Mutating a nanobody against a bacterial DUF4325 protein

The target was a bacterial protein containing DUF4325, a domain of unknown function.

Target sequence: MEISILENFSEYPGLRHCKISDKSGEEFYHSVLNEKFYEVFSNDEKLIVDLDNTGGYASSFLDEAFGNLVFDFTLEKVKNKIEIISTQEPHWKDMILDKTFKEWENRRLQKVNPVVTLTHKPWYRLVENNLIKDVWESPVVV

Starting nanobody sequence: QVQLVESGGGLVQAEGSLRLSCLVSGDIFSFEVAGWYRQAPGKQREFVARITDSGSTFYADSVRGRFTISKDNSKKTLYLQMGSLQPEDTAVYYCRLLSDNDYWGQGTQVTVSS

Co-folded model of the target and the binder:
Amino acid sequence: MEISILENFSEYPGLRHCKISDKSGEEFYHSVLNEKFYEVFSNDEKLIVDLDNTGGYASSFLDEAFGNLVFDFTLEKVKNKIEIISTQEPHWKDMILDKTFKEWENRRLQKVNPVVTLTHKPWYRLVENNLIKDVWESPVVV
Amino acid sequence: QVQLVESGGGLVQAEGSLRLSCLVSGDIFSFEVAGWYRQAPGKQREFVARITDSGSTFYADSVRGRFTISKDNSKKTLYLQMGSLQPEDTAVYYCRLLSDNDYWGQGTQVTVSS
């Protein structure tokens, strides 16, 4: 399965959280990426995410989106099922696979829950080898 | 705080040229993305051009070869040189700075008459 940020989300991706900007990494994860990854989770298919041809990225956008993916599905389940295309800016692929995945797997193991800044529809998380759809985090109060 | 002020829009004949400027006011001229976007009536806002802090440039296919983005760090200013303008380039053009916040200007109207 292939998705792109351009066609499936936005031409102008924003920052980390919905509270800070429109078209945030938080929004992308909860509205697109989580469900799309669920759709390939139980089969032989990979999820291909194409980053090219947008108006560019803040590092925090990508870190939030793909970090949450590792938090909810574990690094073990994610690393061999996701493929990142970033031919215009190859360093994004490197950052996601080498830095974001490592840091968020550590965050998961330390049980430091993700932050959400808006209420989202229920999303999938792997709990003791079961995929459960729930509202896992409530928005933080400022 | 940071504010973006666009200038240089207006009415121009087809095949004409305009230069848009975006002055970044405030203490910060540091960004991951600086760029121009446009929105025609009844359409979604679309990417036009962007420049990285290191000076790398990227363009939408519809403007490649006709538009040139540049910046002047000392003046805290982003530019869009628009050439060979066509009626389909008519839109409100927005300056954007993606940094500690997602900053957008108020927009400047570009109208290209046939």

The site consisted mostly of target loops: Glu11 to Leu15, a glycine-rich stretch from Thr54 to the helical Ser59, and Gln88 and Glu89. The nanobody met it with all three binding loops (CDR1, CDR2 and CDR3) and several aromatic framework residues. All structures here were computer models, and the binding outcomes were predicted from them rather than measured. Each round mutated the best design so far, called the reference.

1. The binder with Ser30 to Thr, Val33 to Arg and Phe58 to Leu was a stronger predicted hit than the starting design. In CDR1, Arg33 kept valine's contacts with target Gly56 and Tyr57, adding a hydrogen bond to the Tyr57 backbone and a salt bridge to Glu89. In CDR2, Leu58 still touched target Gln88 but not Glu89, while binder position 30 made no lasting contact either way. Arginine's long, charged side chain plausibly drove the gain, though it was not tested alone. This became the reference.

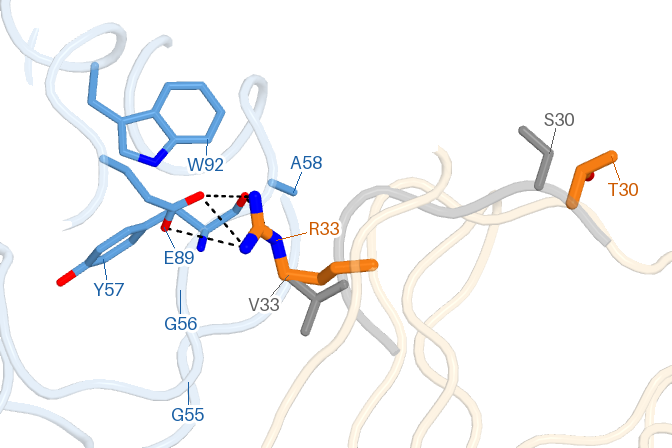
Val33 to Arg and Ser30 to Thr, with old side chains gray, new ones orange, and target residues including Tyr57 and Glu89 blue. Dashes in these pictures mark polar contacts in a single prediction; some don't hold up in repeat predictions, and the text doesn't count them.

2. Glu32 to Asp, Arg33 to Pro and Leu58 to Tyr produced far looser predicted binding than the reference. No reliable complex emerged, so the new contacts were unknown. Proline could not supply arginine's salt bridge, and aspartate may have been too short for the hydrogen bonds from CDR1's Glu32 to target Ser59.

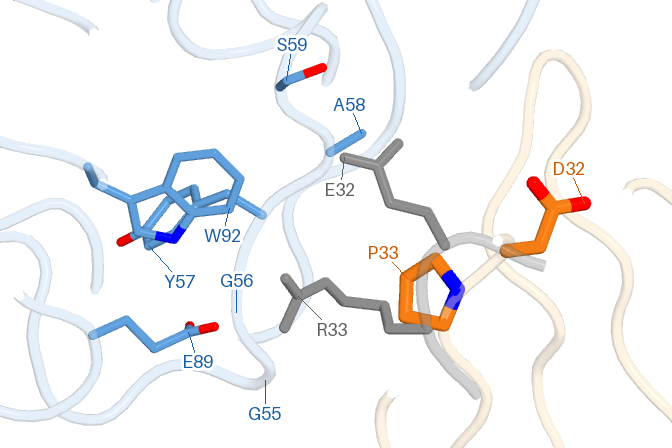
Arg33 to Pro and Glu32 to Asp, with target Tyr57, Ser59 and Glu89.

3. Carrying Arg96 to His and Ser99 to Ala, the nanobody was expected to bind far more weakly than the reference. In CDR3, Arg96 had hydrogen-bonded to the backbone of target Tyr12 and Pro13, while Ser99 only grazed target Leu15. The variant could not be placed with confidence, leaving the cause unclear.

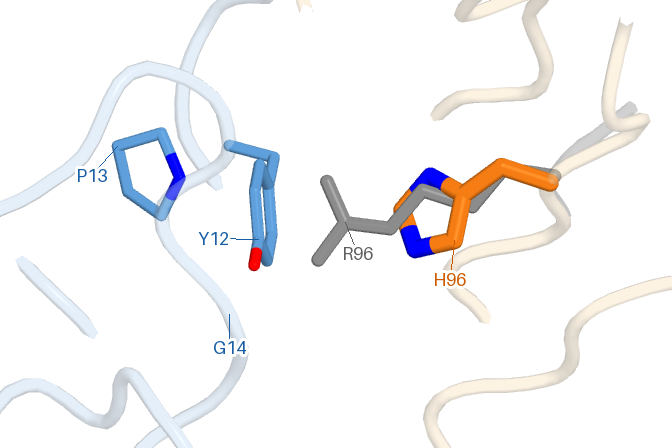
Arg96 to His, with target Tyr12, Pro13 and Gly14.

4. The binder with Arg33 to Met, Leu58 to Asn and Leu98 to Asn was a far weaker predicted hit than the reference. Its position on the target was uncertain. Methionine removed the charge facing target Glu89, and polar asparagine probably suited the spot where CDR3's Leu98 had lain against target Gly14, Leu15 and Ala58 less well.

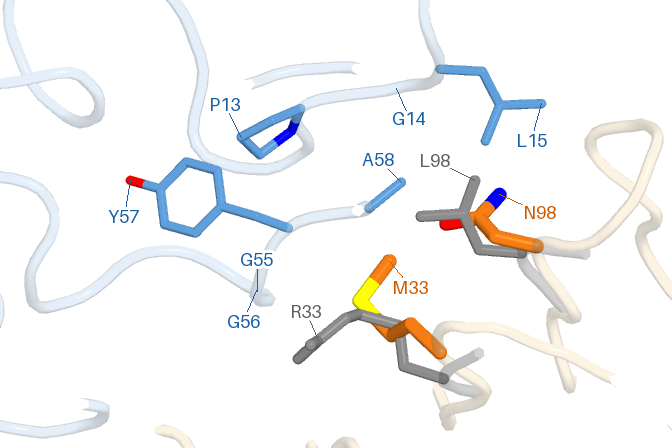
Arg33 to Met and Leu98 to Asn, with target Leu15, Tyr57 and Ala58.

5. Arg50 to Lys, Leu58 to Phe and Ser99 to Lys gave much looser computed binding than the reference. CDR2's Arg50 had formed a salt bridge with target Glu89, but lysine kept the charge, and Phe58 merely restored the binder's original residue. With no dependable model of the variant, the contacts did not explain the drop.

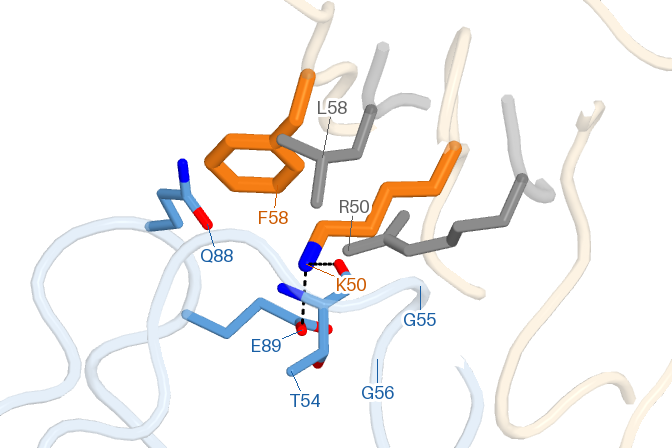
Arg50 to Lys and Leu58 to Phe, with target Gly55, Gln88 and Glu89.

6. Carrying Arg50 to Thr and Arg96 to Ile, the nanobody was predicted to bind more strongly than the reference. Thr50 traded the salt bridge to target Glu89 for packing and a backbone hydrogen bond at target Gly55, where the lack of a side chain lets a small hydroxyl approach. Ile96 made no stable contact, so arginine's hydrogen bonds were dispensable here. Binder Leu58 now lay against target Glu89, and binder Glu46 no longer sat near the like-charged target Glu11. Neither mutation could be credited alone, and both were carried forward.

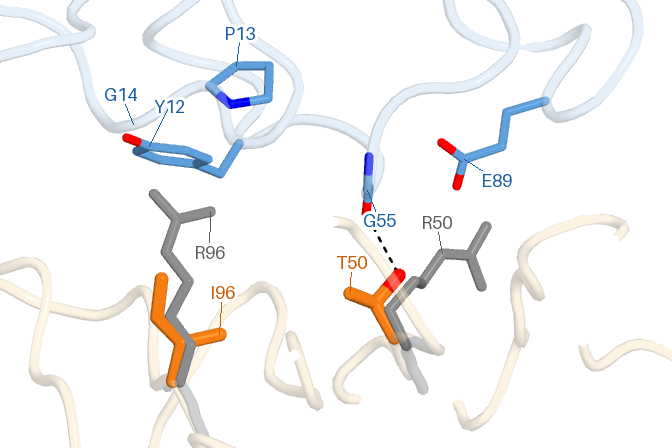
Arg50 to Thr and Arg96 to Ile, with target Tyr12, Gly55 and Glu89.

7. The binder with Arg33 to Asn, Leu98 to Val and Asp102 to Ala was a much weaker modelled hit than the new reference. No convincing arrangement was found. All three side chains became shorter, probably costing the salt bridge to target Glu89, some packing against target Leu15 and a CDR3 hydrogen bond to target Ser21, respectively.

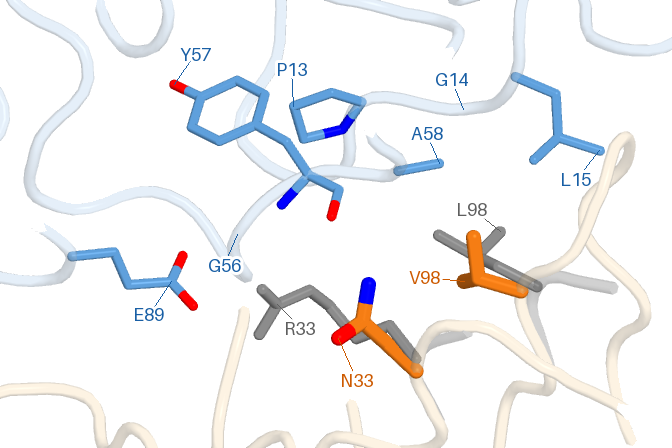
Arg33 to Asn and Leu98 to Val, with target Leu15, Tyr57 and Glu89.

8. Arg33 to Leu and Leu58 to Phe produced far looser predicted binding than the reference. The nanobody sat differently, with Leu33 against target Tyr57 and Ala58, and Phe58 against target Gly55 and Gly56. This nonpolar packing apparently could not replace arginine's hydrogen bond and salt bridge.

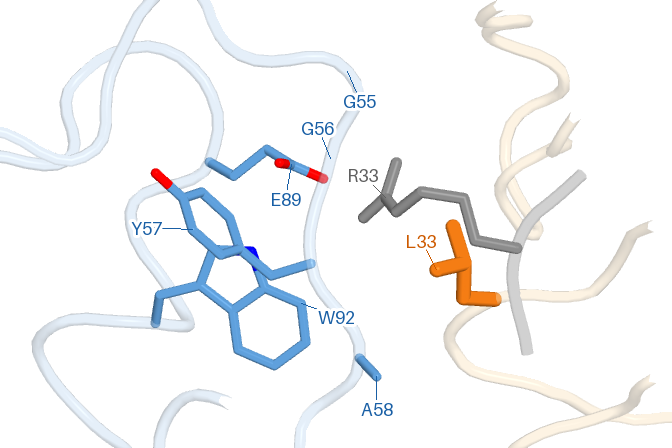
Arg33 to Leu, with target Tyr57, Ala58 and Glu89.

9. Carrying Arg33 to Glu and Asp100 to Tyr, the nanobody was expected to be a far weaker binder than the reference. Its placement was unresolved. CDR3's Asp100 had only brushed target Leu15 and Ile20, so the likelier cause was the new negative charge at binder position 33, which could repel target Glu89.

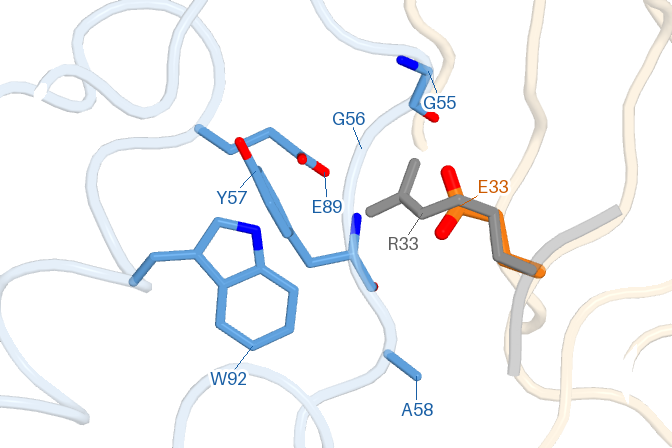
Arg33 to Glu, with target Gly56, Tyr57 and Glu89.

10. The binder with Glu32 to Asp, Arg33 to Leu and Leu58 to Tyr was a far weaker predicted hit than the reference. It yielded no trustworthy complex. The CDR1 mutations may have disrupted polar contacts with target Tyr57, Ser59 and Glu89, and bulkier tyrosine may have fitted poorly beside that glutamate.

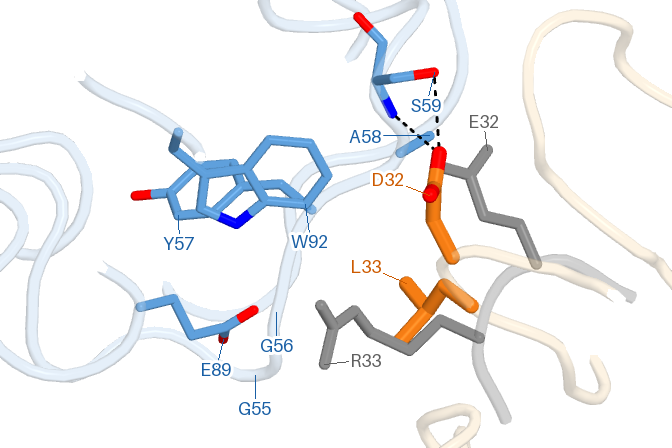
Glu32 to Asp and Arg33 to Leu, with target Tyr57, Ser59 and Glu89.

11. Asp100 to Thr and Asp102 to Glu produced tighter predicted binding than the reference. Thr100, like the aspartate before it, only skimmed target Leu15 and Ile20. Glu102 kept the hydrogen bond to target Ser21 while losing the packing there, and it avoided aspartate's close approach to target Asp22. Reduced repulsion between acids was a plausible explanation, though the mutations were not separated. Both joined the reference.

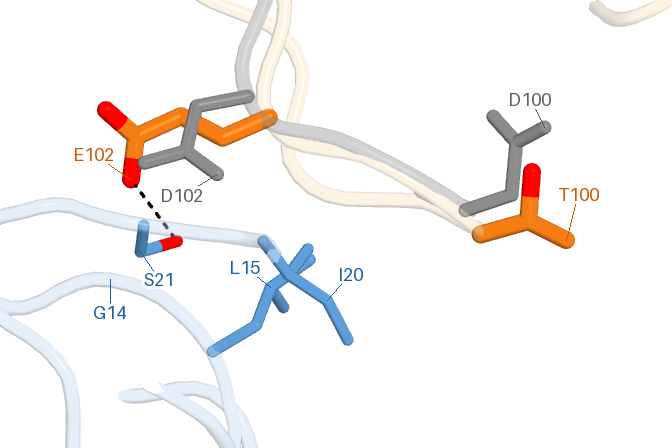
Asp102 to Glu and Asp100 to Thr, with target Leu15, Ile20 and Ser21.

12. Carrying Leu58 to Arg, Asn101 to Asp and Glu102 to Asp, the nanobody was predicted to bind much more weakly than the new reference. Leu58 had rested against target Glu89, and although arginine offered an opposite charge, no clear binding mode appeared. The two CDR3 aspartates may have revived the repulsion near target Asp22.

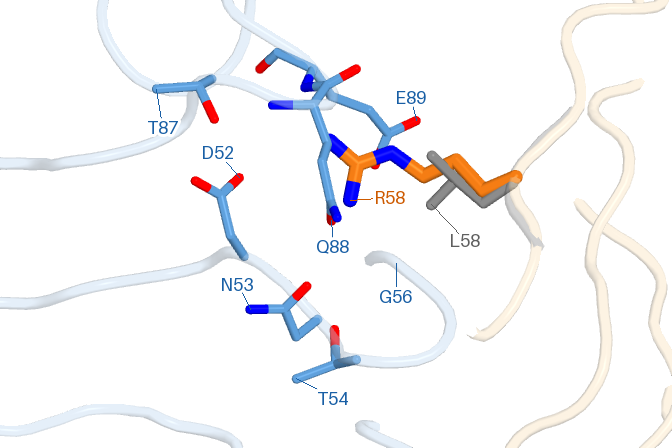
Leu58 to Arg, with target Thr54, Gln88 and Glu89.

13. The binder with Arg33 to Asn, Leu58 to Arg and Asn101 to Phe was a far weaker computed hit than the reference. It could not be positioned reliably. Asn101 had made only glancing contact with target Leu15 and Ile20, and an arginine at binder position 58 apparently could not stand in for Arg33 at target Glu89.

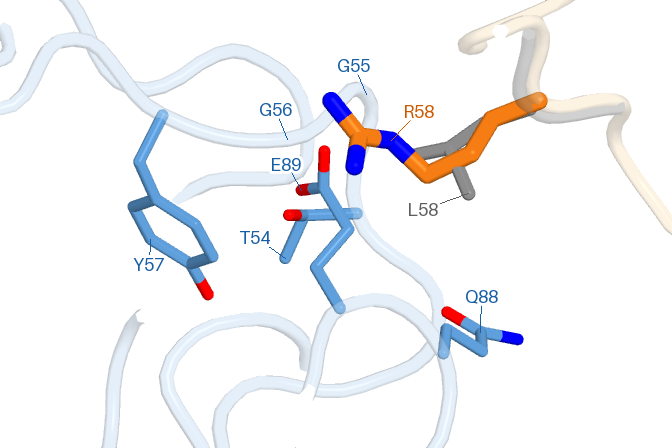
Leu58 to Arg, with target Gly56, Gln88 and Glu89.

14. Arg33 to Pro, Thr100 to Gly and Asn101 to Gln gave far looser modelled binding than the reference. The new contacts were uncertain. Both CDR3 residues had been peripheral, so suspicion fell on proline, which removed arginine's bonds to target Tyr57 and Glu89 and could have distorted CDR1.

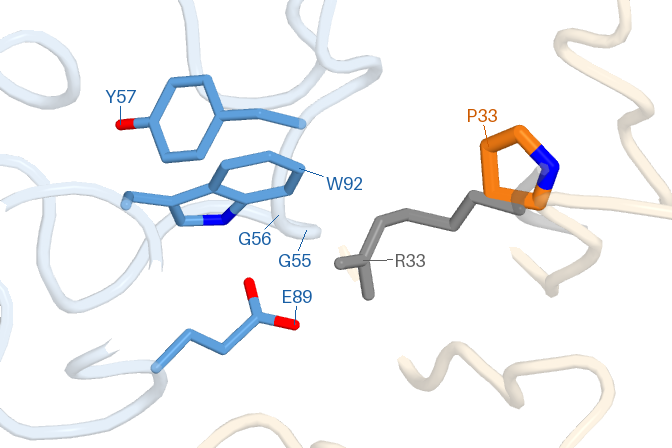
Arg33 to Pro, with target Gly56, Tyr57 and Glu89.

15. Carrying Arg33 to Tyr, Leu98 to Met and Thr100 to Ser, the nanobody was expected to bind far more weakly than the reference. The model did not settle on a complex. Tyrosine offered size but no charge for target Glu89, and flexible methionine may have fitted target Leu15 less snugly.

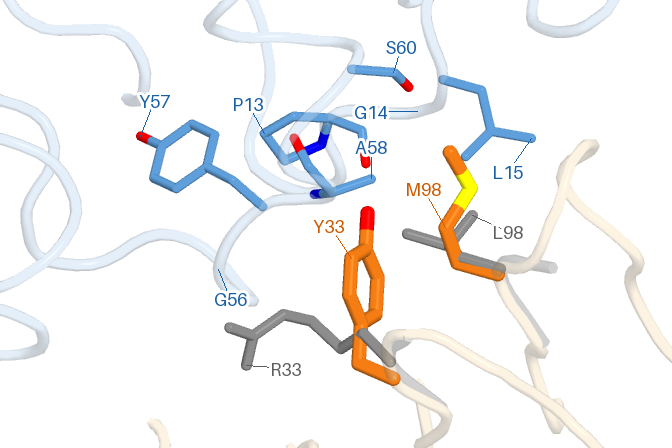
Arg33 to Tyr and Leu98 to Met, with target Leu15, Tyr57 and Ala58.

16. The binder with Arg33 to Lys and Leu98 to Pro was a far weaker predicted hit than the reference. Its orientation was doubtful. Lysine kept the charge but lacked arginine's forked tip, which can bond to several partners. Proline could equally have bent CDR3 away from target Leu15.

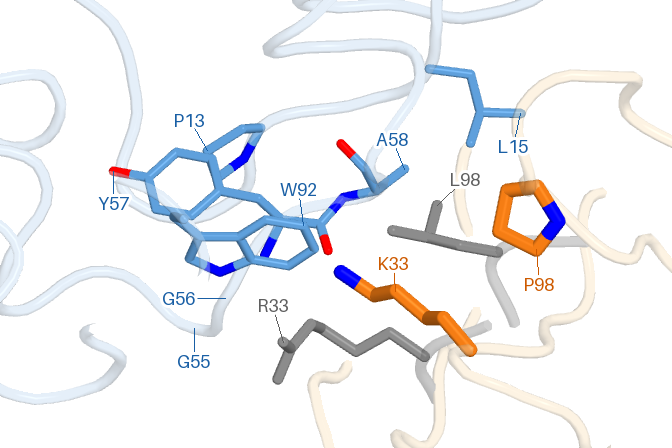
Arg33 to Lys and Leu98 to Pro, with target Leu15, Gly56 and Tyr57.

The best design came from round 11 and carried Thr30, Arg33, Thr50, Leu58, Ile96, Thr100 and Glu102. It was predicted to bind far better than the start, through a confidently modelled interface.

Final sequence: QVQLVESGGGLVQAEGSLRLSCLVSGDIFTFERAGWYRQAPGKQREFVATITDSGSTLYADSVRGRFTISKDNSKKTLYLQMGSLQPEDTAVYYCILLSTNEYWGQGTQVTVSS

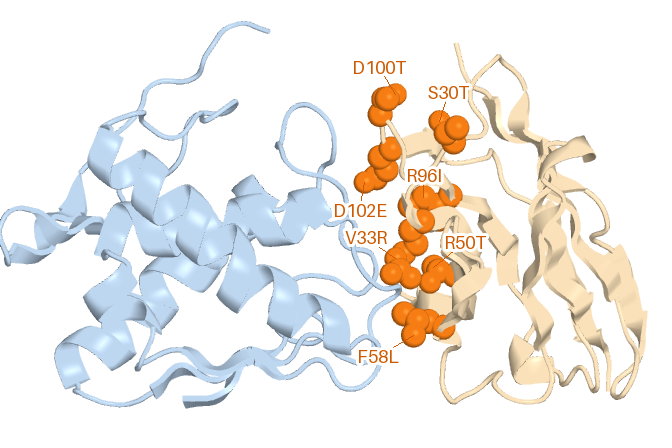
The final complex, with the target pale blue, the binder pale orange and side chains that differ from the start as orange spheres.

The predictions favored polar side chains that engaged the target's exposed backbone. Binder Arg33 bridged the target's Tyr57 backbone and Glu89, small Thr50 bonded to target Gly55, and Glu32 reached target Ser59. Packing surrounded these bonds, with binder Leu58 against target Glu89 and binder Leu98 against target Leu15. The framework's Tyr37, Arg45, Phe47 and Trp104, never mutated, covered target Glu11, Tyr12, Thr54 and Gly55. In CDR3, the models preferred a neutral Thr100 together with Glu102, which bonded to target Ser21.

The predictions argued against replacing binder Glu32, Arg33, Leu58 or Leu98, and against crowding acids near target Asp22. The case for Arg33 was the broadest, since every variant that replaced it fared far worse, although each also carried other mutations.